Design review of a minibinder against HisH

The starting design was a 65-residue minibinder that laid two helices against HisH, a subunit of imidazole glycerol phosphate synthase from Actinomycetota. All structures and binding effects described here were computed, and none was measured.

Target sequence: MSKKQVVVVDYGMGNLWSVASAIRFLGAEALITSNTKEISSAKFLILPGVGSFRRAMQVIKQNSIDQAILQSLSQPETKLLGICLGMQLLGSASSEDGDTQGLGLIPNTVRKFTNTADTRLKIPHVGFSEVKHDSNIKLFSGIPSESCFYFVHSYFMELTPTIKGVATCHHGTEFVAAFEQGQVSGTQFHPEKSQSMGLNLLKNFLES

Starting binder sequence: GKPTKRWTFDFETKLRPIRLSVEIPEDASMRVLYAAMAQKIDEAAEDEQEAKEMYDQLLEQLKQL

Predicted complex (target, then binder):
């Protein structure tokens, strides 16, 4: 019986080693790859990322990584976790750097934090913030509601009534901090940088 | 407050030898130790290759505990 293997998608945008190291510390194998055959056959798949939504989607489409991700999800046992930009890419669209379609795995859209006349919101949202969740999200099993996780982002995924299994965070507005929808999950925060609670969440992903 | 312990790890990277230390509660779990050191590595590494080398060496050293 072999160790679980997590495929970490490498499309050239992100610090992949902290994610891979966390997975390895938790006892799984981590394969960092851009190879579409390795991605499409994955049982555990992580889509990481930082930076521009538009550039990420361009690279993903140019290298057929979008099709490989969709192919992997045709296997009912396959689980996908998007981290930070990777979570946002799972949505339907973002206004970052102009309007861009995402992978469309969930209907949510992404937009920038804005200041109104009545707010002095720090943008980007940086630091540890509380994440509220209900007990129905398996990613948060054994993790108390309002535990803190590390955020660094200027754009956020909007809440919508069409998905369930959502954890929220407040920074000027309430937004999707994490979600779990069937085979597809995501976190706006970086679990690999979120201390013991982040490692607990990654362990839950591996055991889902 | 709770008693603490200082953990020190030596890394031999292609660029340089590096020593990093963290101070955490004495009864802290290995997850707490890993997480504290991971933060130090992310802060200290010059580039992604050095970070990779330090992470690999951390994981190996933790297995020996």
């Amino acid at each position: 019986m072999s160790k679980k293997q997590v495929v970490v998608v490498d499309y050239g945008m992100g610090n992949l080693w902290s994610v891979a190291s966390a997975i390895r510390f938790l006892g799984a194998e981590a394969l960092i790859t851009s190879n579409t055959k390795e991605i499409s056959s994955a049982k555990f798949l992580i889509l990481p990322g930082v930076g521009s939504f538009r550039r990420a989607m361009q690279v993903i489409k140019q290298n057929s990584i979008d099709q490989a991700i969709l192919q992997s999800l045709s296997q009912p046992e396959t689980k996908l976790l998007g981290i930070c930009l990777g979570m946002q890419l799972l949505g339907s669209a973002s206004s970052e750097d102009g309007d861009t379609q995402g992978l469309g795995l969930i209907p949510n859209t992404v937009r920038k934090f804005t200041n109104t006349a009545d707010t002095r919101l720090k943008i980007p949202h940086v630091g540890f913030s509380e994440v509220k969740h209900d007990s129905n999200i398996k990613l948060f099993s054994g993790i108390p509601s309002e535990s803190c996780f590390y955020f660094v982002h200027s754009y956020f995924m909007e809440l919508t009534p069409t998905i369930k299994g959502v954890a929220t965070c407040h920074h000027g507005t309430e937004f999707v901090a994490a979600f779990e929808q069937g085979q597809v999950s995501g976190t706006q925060f970086h679990p690999e940088k979120s201390q013991s609670m982040g490692l607990n969440l990654l362990k839950n992903f591996l055991e889902s | 407050g709770k008693p603490t312990k200082r953990w020190t790890f030596d890394f031999e990277t292609k660029l340089r030898p590096i020593r990093l230390s963290v101070e955490i509660p004495e009864d802290a779990s290995m997850r707490v130790l890993y997480a504290a050191m991971a933060q130090k590595i992310d802060e200290a590494a010059e580039d992604e290759q050095e970070a990779k080398e330090m992470y690999d060496q951390l994981l190996e050293q933790l297995k020996q505990l």

On the binder's first helix, Arg31 and Tyr34 lay against target Phe25 and Leu199. Arg31 also hydrogen-bonded to target Asn200, and Tyr34 to target Ser21 and the backbone of Ala22. Further along, Ala35 and Gln39 met target Gln195, and Asp42 formed a salt bridge with target Lys193. On the second helix, Lys52 rested on target Trp17, Tyr55 on target Ser18 and Ser21, Leu59 on target Arg24 and Phe25, and Leu62 on that same phenylalanine. Each mutant was compared with its parent, the best design up to that point.

1. Lysine in place of Gln39 ranked lower than the starting design. The glutamine, on the first helix, had hydrogen-bonded to target Gln195, whereas the lysine found no lasting partner. The cost may have come from the missing bond, from putting a long, charged side chain where a neutral amide had been, or from both.

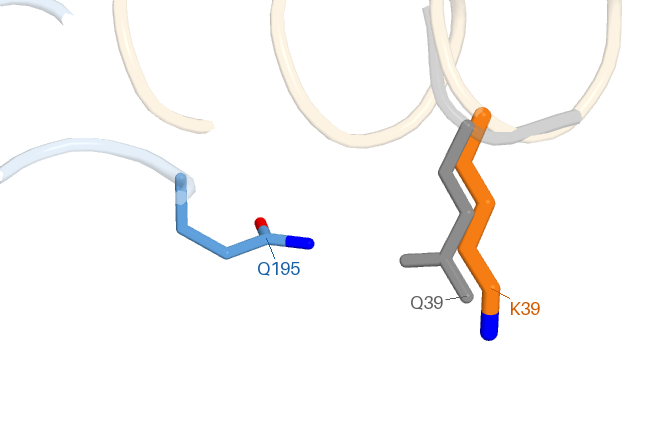
Lysine in place of Gln39 beside target Gln195, with the old side chain in gray, the new one in orange and the target residue in blue. The close-ups each come from a single predicted structure, whose polar contacts are dashed; the description keeps to bonds found in a majority of the models.

2. Phenylalanine in place of Tyr34 was predicted to impair binding. The ring still lay against target Ser21, Ala22, Phe25 and Leu199, but the hydrogen bonds to Ser21 and the Ala22 backbone were gone. Since the two side chains differ only by a hydroxyl, that group probably served as a polar anchor beside the hydrophobic patch.

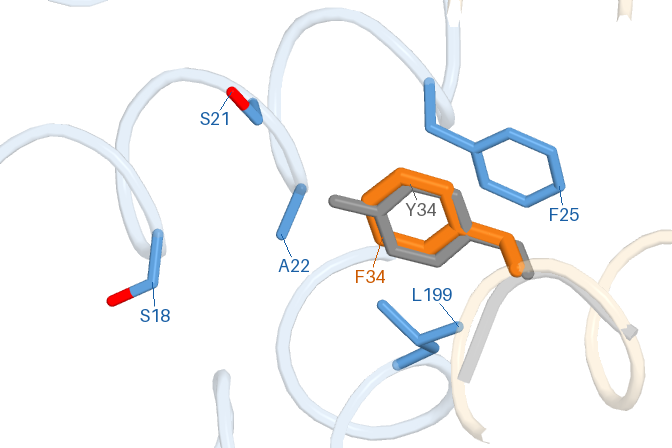
Phenylalanine in place of Tyr34, with target Ser21, Ala22, Phe25 and Leu199.

3. With asparagine in place of Leu59, the mutant ranked lower. The leucine had reached from the second helix to target Arg24 and Phe25. The asparagine held no stable contact, and the binder settled in a different orientation. A small polar amide was probably a poor match for an aromatic ring and the aliphatic stem of an arginine.

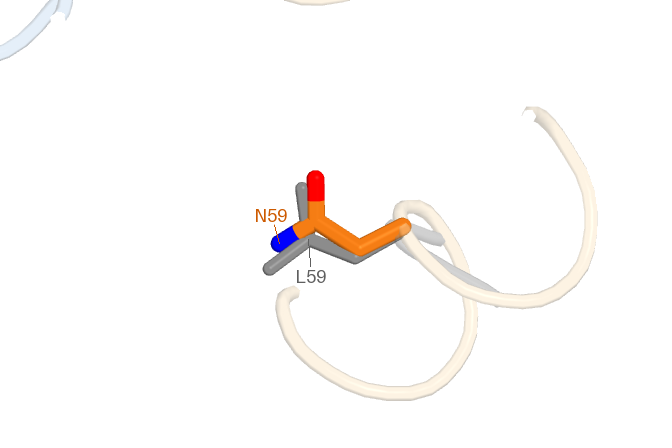
Asparagine in place of Leu59, with the old binder laid onto the new pose.

4. Lysine in place of Leu15, together with glutamine in place of Ala51, ranked far higher. Binder position 15, in a loop, made no persistent target contact before or after. On the second helix, Gln51 hydrogen-bonded to target Asn15, which the alanine had not reached, and binder Tyr55 gained contact with target Trp17. These contacts suggested a role for the glutamine, but neither substitution was tested alone. Both were carried forward in the new parent.

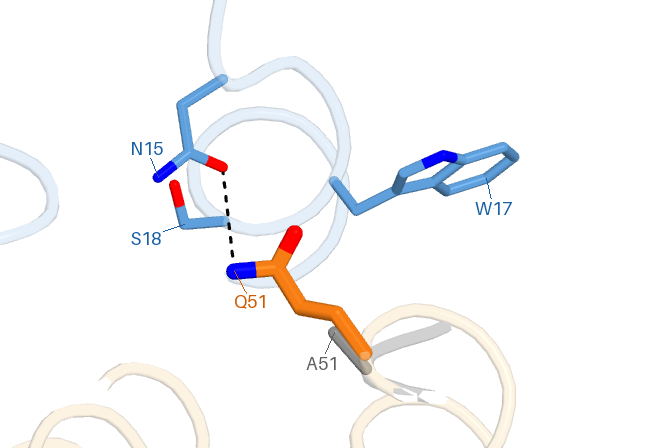
Glutamine in place of Ala51, with target Asn15, Trp17 and Ser18.

5. Leucine in place of Tyr55 ranked below the new parent. The tyrosine had spanned target Trp17, Ser18 and Ser21, while the leucine reached only Ser21. The salt bridge from binder Asp42 to target Lys193 also disappeared. A broad aromatic side chain seemed to cover this stretch of target helix better than a shorter, branched one.

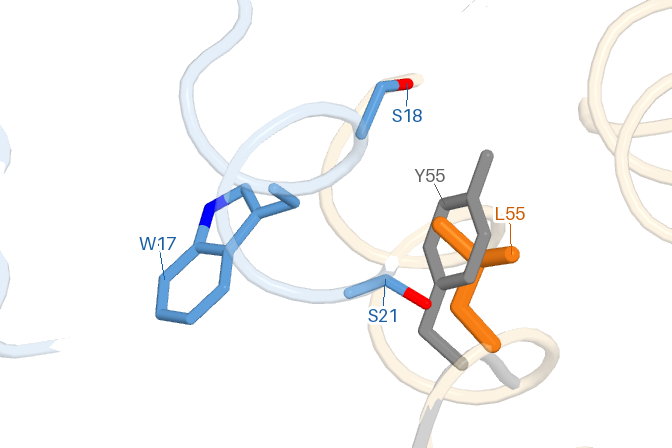
Leucine in place of Tyr55, with target Trp17, Ser18 and Ser21.

6. Serine in place of Leu59 was predicted to impair binding severely. The binder could no longer be placed reliably, so no new contacts could be read. Serine is small and polar, and presumably could not replace the hydrophobic surface that leucine had offered to target Arg24 and Phe25.

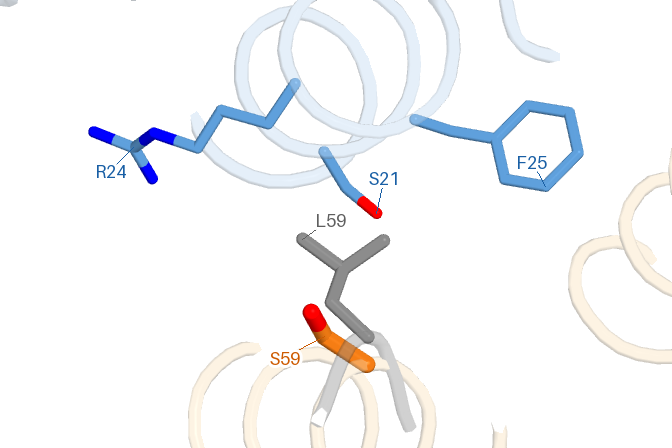
Serine in place of Leu59, with target Ser21, Arg24 and Phe25.

7. A mutant with phenylalanine in place of Tyr34 and methionine in place of Gln51 ranked far lower. Phe34 again kept the ring contacts without the hydrogen bonds. Met51 lay against target Asn15 and Trp17 but gave up the bond to Asn15, and binder Gln39 lost its bond to target Gln195. Trading polar links for plain packing probably hurt. The phenylalanine had been unfavorable alone in the earlier parent, and the methionine's share remained unknown.

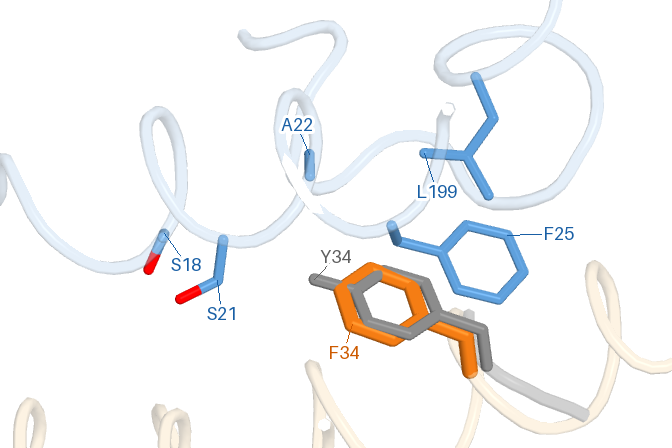
Phenylalanine in place of Tyr34, with target Ser18, Ser21, Ala22, Phe25 and Leu199.

8. Glutamate in place of Arg31 and threonine in place of Ala35 left the ranking about the same. Glu31 stayed against target Phe25 and Leu199, shedding both the arginine's hydrogen bond to target Asn200 and its positive charge near target Lys203. Thr35 touched target Leu199 as well as Gln195. Elsewhere, binder Asp56 gained a salt bridge to target Arg24, while binder Gln39 and Gln51 lost their hydrogen bonds. Gains and losses may have cancelled, and neither substitution was kept.

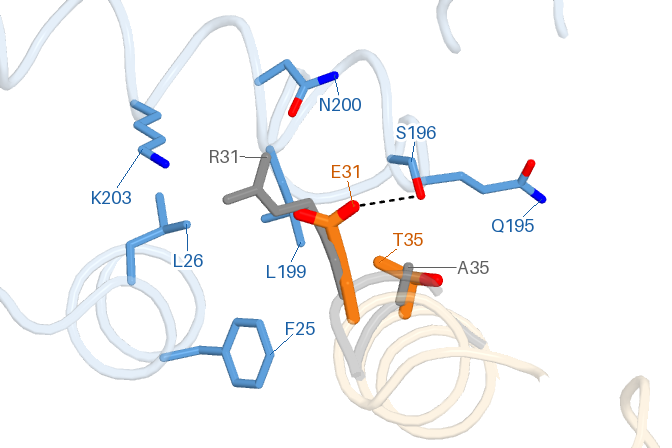
Glutamate in place of Arg31 and threonine in place of Ala35, with target Phe25, Gln195, Leu199, Asn200 and Lys203.

9. Valine in place of Leu59 was predicted to impair binding. Although hydrophobic, it only grazed target Ser21, Arg24 and Phe25, which suggested that leucine's reach mattered too. Valine is also less suited to a helix. Binder Asp56 gained the salt bridge to target Arg24, but binder Lys63 came near the like charge of target Lys3.

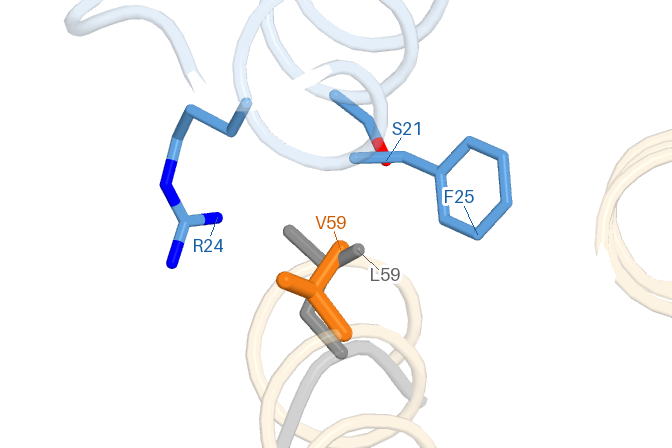
Valine in place of Leu59, with target Ser21, Arg24 and Phe25.

10. With glutamine in place of Asp42, the design ranked far lower. The aspartate had tied the first helix to target Lys193 through a salt bridge, whereas the neutral amide made only glancing contact with that lysine and with target Ser18. The size of the drop suggested that this site needed a negative charge, and that polarity alone was not enough.

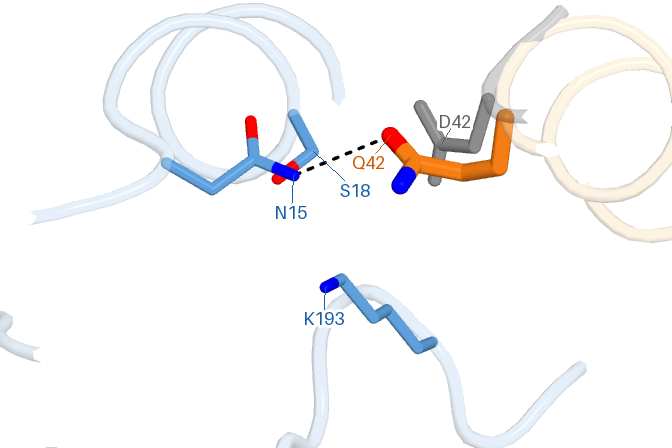
Glutamine in place of Asp42, with target Asn15, Ser18 and Lys193.

11. Tryptophan in place of Tyr34 was predicted to impair binding greatly. The indole still met target Ser21, Ala22, Phe25 and Leu199 but reproduced neither of the tyrosine's hydrogen bonds. Binder Leu59 also lost contact with target Arg24. Besides lacking the hydroxyl, the larger ring may have disturbed the seating of the second helix.

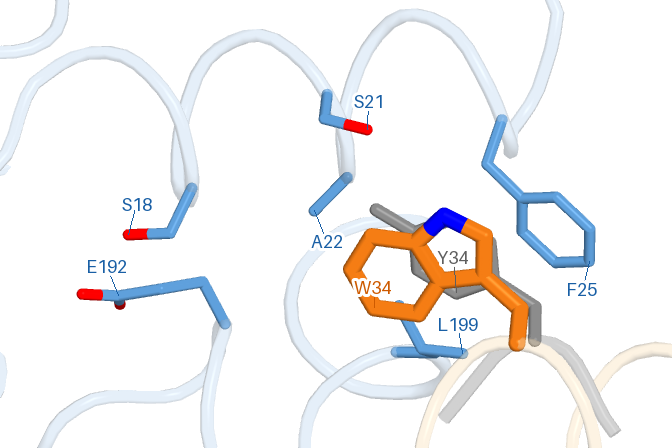
Tryptophan in place of Tyr34, with target Ser21, Ala22, Phe25, Glu192 and Leu199.

12. Arginine in place of Leu59 ranked far below the parent. The modelled placement was too uncertain to explain the result through contacts. Plausibly, a charged group was ill suited to covering target Phe25 as leucine had done, especially next to the positive charge of target Arg24.

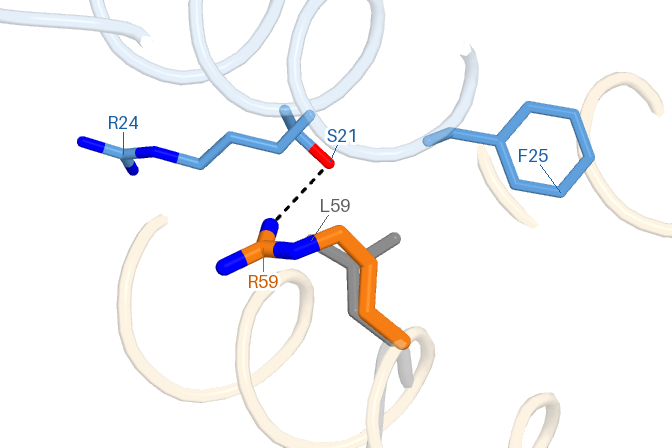
Arginine in place of Leu59, with target Ser21, Arg24 and Phe25.

13. Methionine in place of Arg31 was predicted to improve binding. It kept the contacts with target Phe25 and Leu199 and added target Ser196, while binder Asp56 formed a salt bridge with target Arg24. The hydrogen bond to target Asn200 was lost, but so was the like charge near target Lys203. A flexible, uncharged side chain probably suited this largely hydrophobic patch well enough to outweigh the lost bond. This mutant became the parent.

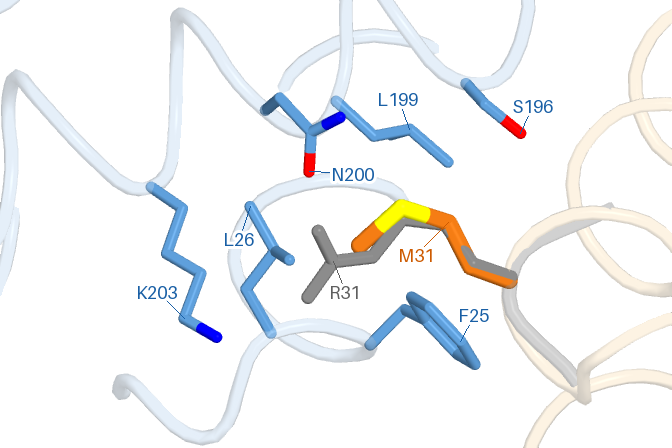
Methionine in place of Arg31, with target Phe25, Ser196, Leu199, Asn200 and Lys203.

14. Glutamate in place of Met30, combined with serine in place of Gln39, ranked about level with the parent. On the first helix, Glu30 rested against target Phe25, which the methionine had only brushed, while the short Ser39 lost the hydrogen bond to target Gln195. Either the two effects offset each other or both were small. The parent was retained.

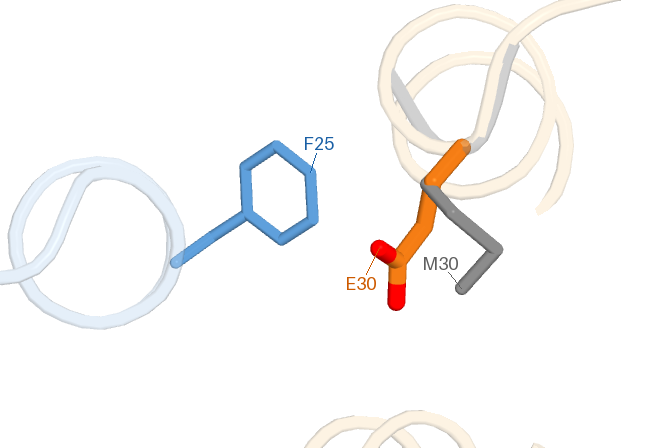
Glutamate in place of Met30, with target Phe25.

15. Leucine in place of Ala35 ranked far lower. The alanine had touched target Gln195, and the leucine extended to target Ser196 and Leu199 as well, while binder Gln39 lost its bond to Gln195. That loss hardly explained the drop, since mutants 8 and 14 had lacked the same bond and held their rank. The extra bulk may have crowded a spot where the first helix ran close to the target.

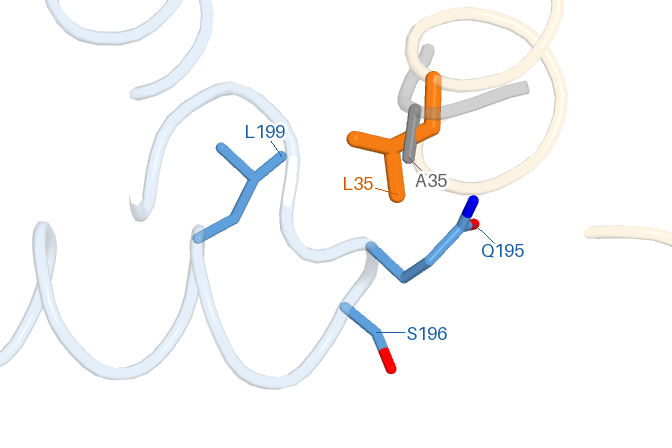
Leucine in place of Ala35, with target Gln195, Ser196 and Leu199.

16. Asparagine in place of Glu48 and leucine in place of Lys52 were together predicted to impair binding. Both new second-helix residues lay against target Trp17, as Lys52 had, whereas Glu48 had only skimmed target Gly14 and Trp17. Binder Gln51 gained a hydrogen bond to target Ser18, and binder Asp56 lost its salt bridge to target Arg24. That loss may have contributed, but the contacts gave no clear cause, and neither substitution was kept.

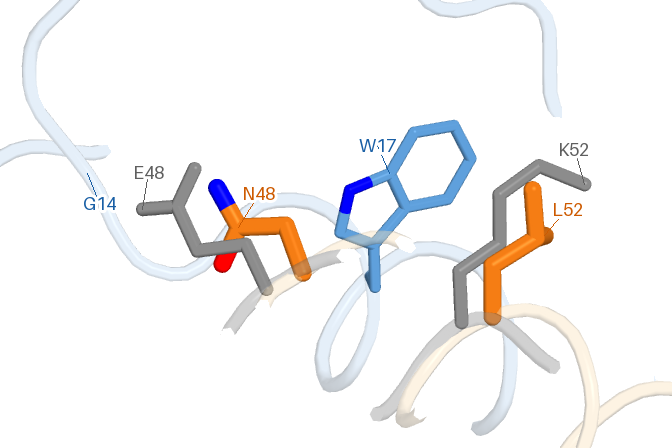
Asparagine in place of Glu48 and leucine in place of Lys52, with target Gly14 and Trp17.

The best design was mutant 13, which carried lysine in place of Leu15, methionine in place of Arg31 and glutamine in place of Ala51. It ranked far higher than the starting design, and its interface was predicted with confidence.

Final binder sequence: GKPTKRWTFDFETKKRPIRLSVEIPEDASMMVLYAAMAQKIDEAAEDEQEQKEMYDQLLEQLKQL

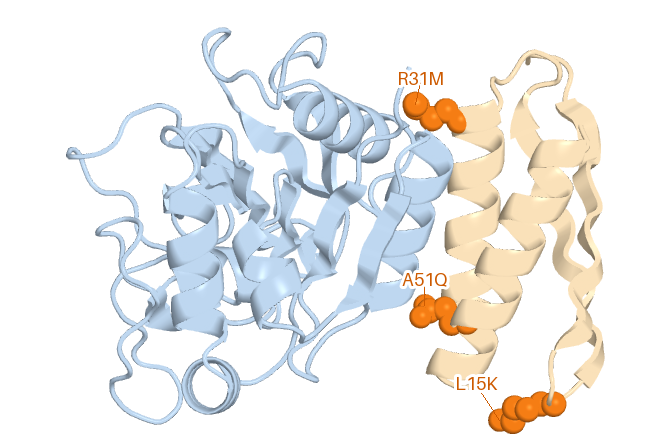
The whole final complex, with the target in pale blue, the binder in pale orange and the side chains that differ from the start as orange spheres.

Overall, the predictions favored a binder that surrounded target Phe25 and Leu199 with well-fitted hydrophobic side chains, here Met31, Tyr34, Leu59 and Leu62. Binder position 34 called for tyrosine, whose hydroxyl bonded to target Ser21 and the Ala22 backbone. Position 59 called for leucine, and position 31 did better with methionine than with arginine. Around this core, the predictions favored the aromatic Tyr55 across target Trp17, Ser18 and Ser21, the negative Asp42 opposite target Lys193, and a small residue at binder position 35.

The evidence for the other polar contacts was weaker. The bond from binder Gln39 to target Gln195 could be lost without a net penalty, and the bridge from binder Asp56 to target Arg24 did not guarantee a gain. Binder Lys15 and Gln51 were favored as a pair, although the glutamine's bond to target Asn15 was not among the final design's steady contacts. The predictions argued against shorter, polar or charged replacements for Leu59, other aromatics at 34, leucine at 35 or 55, lysine at 39 and loss of the charge at 42.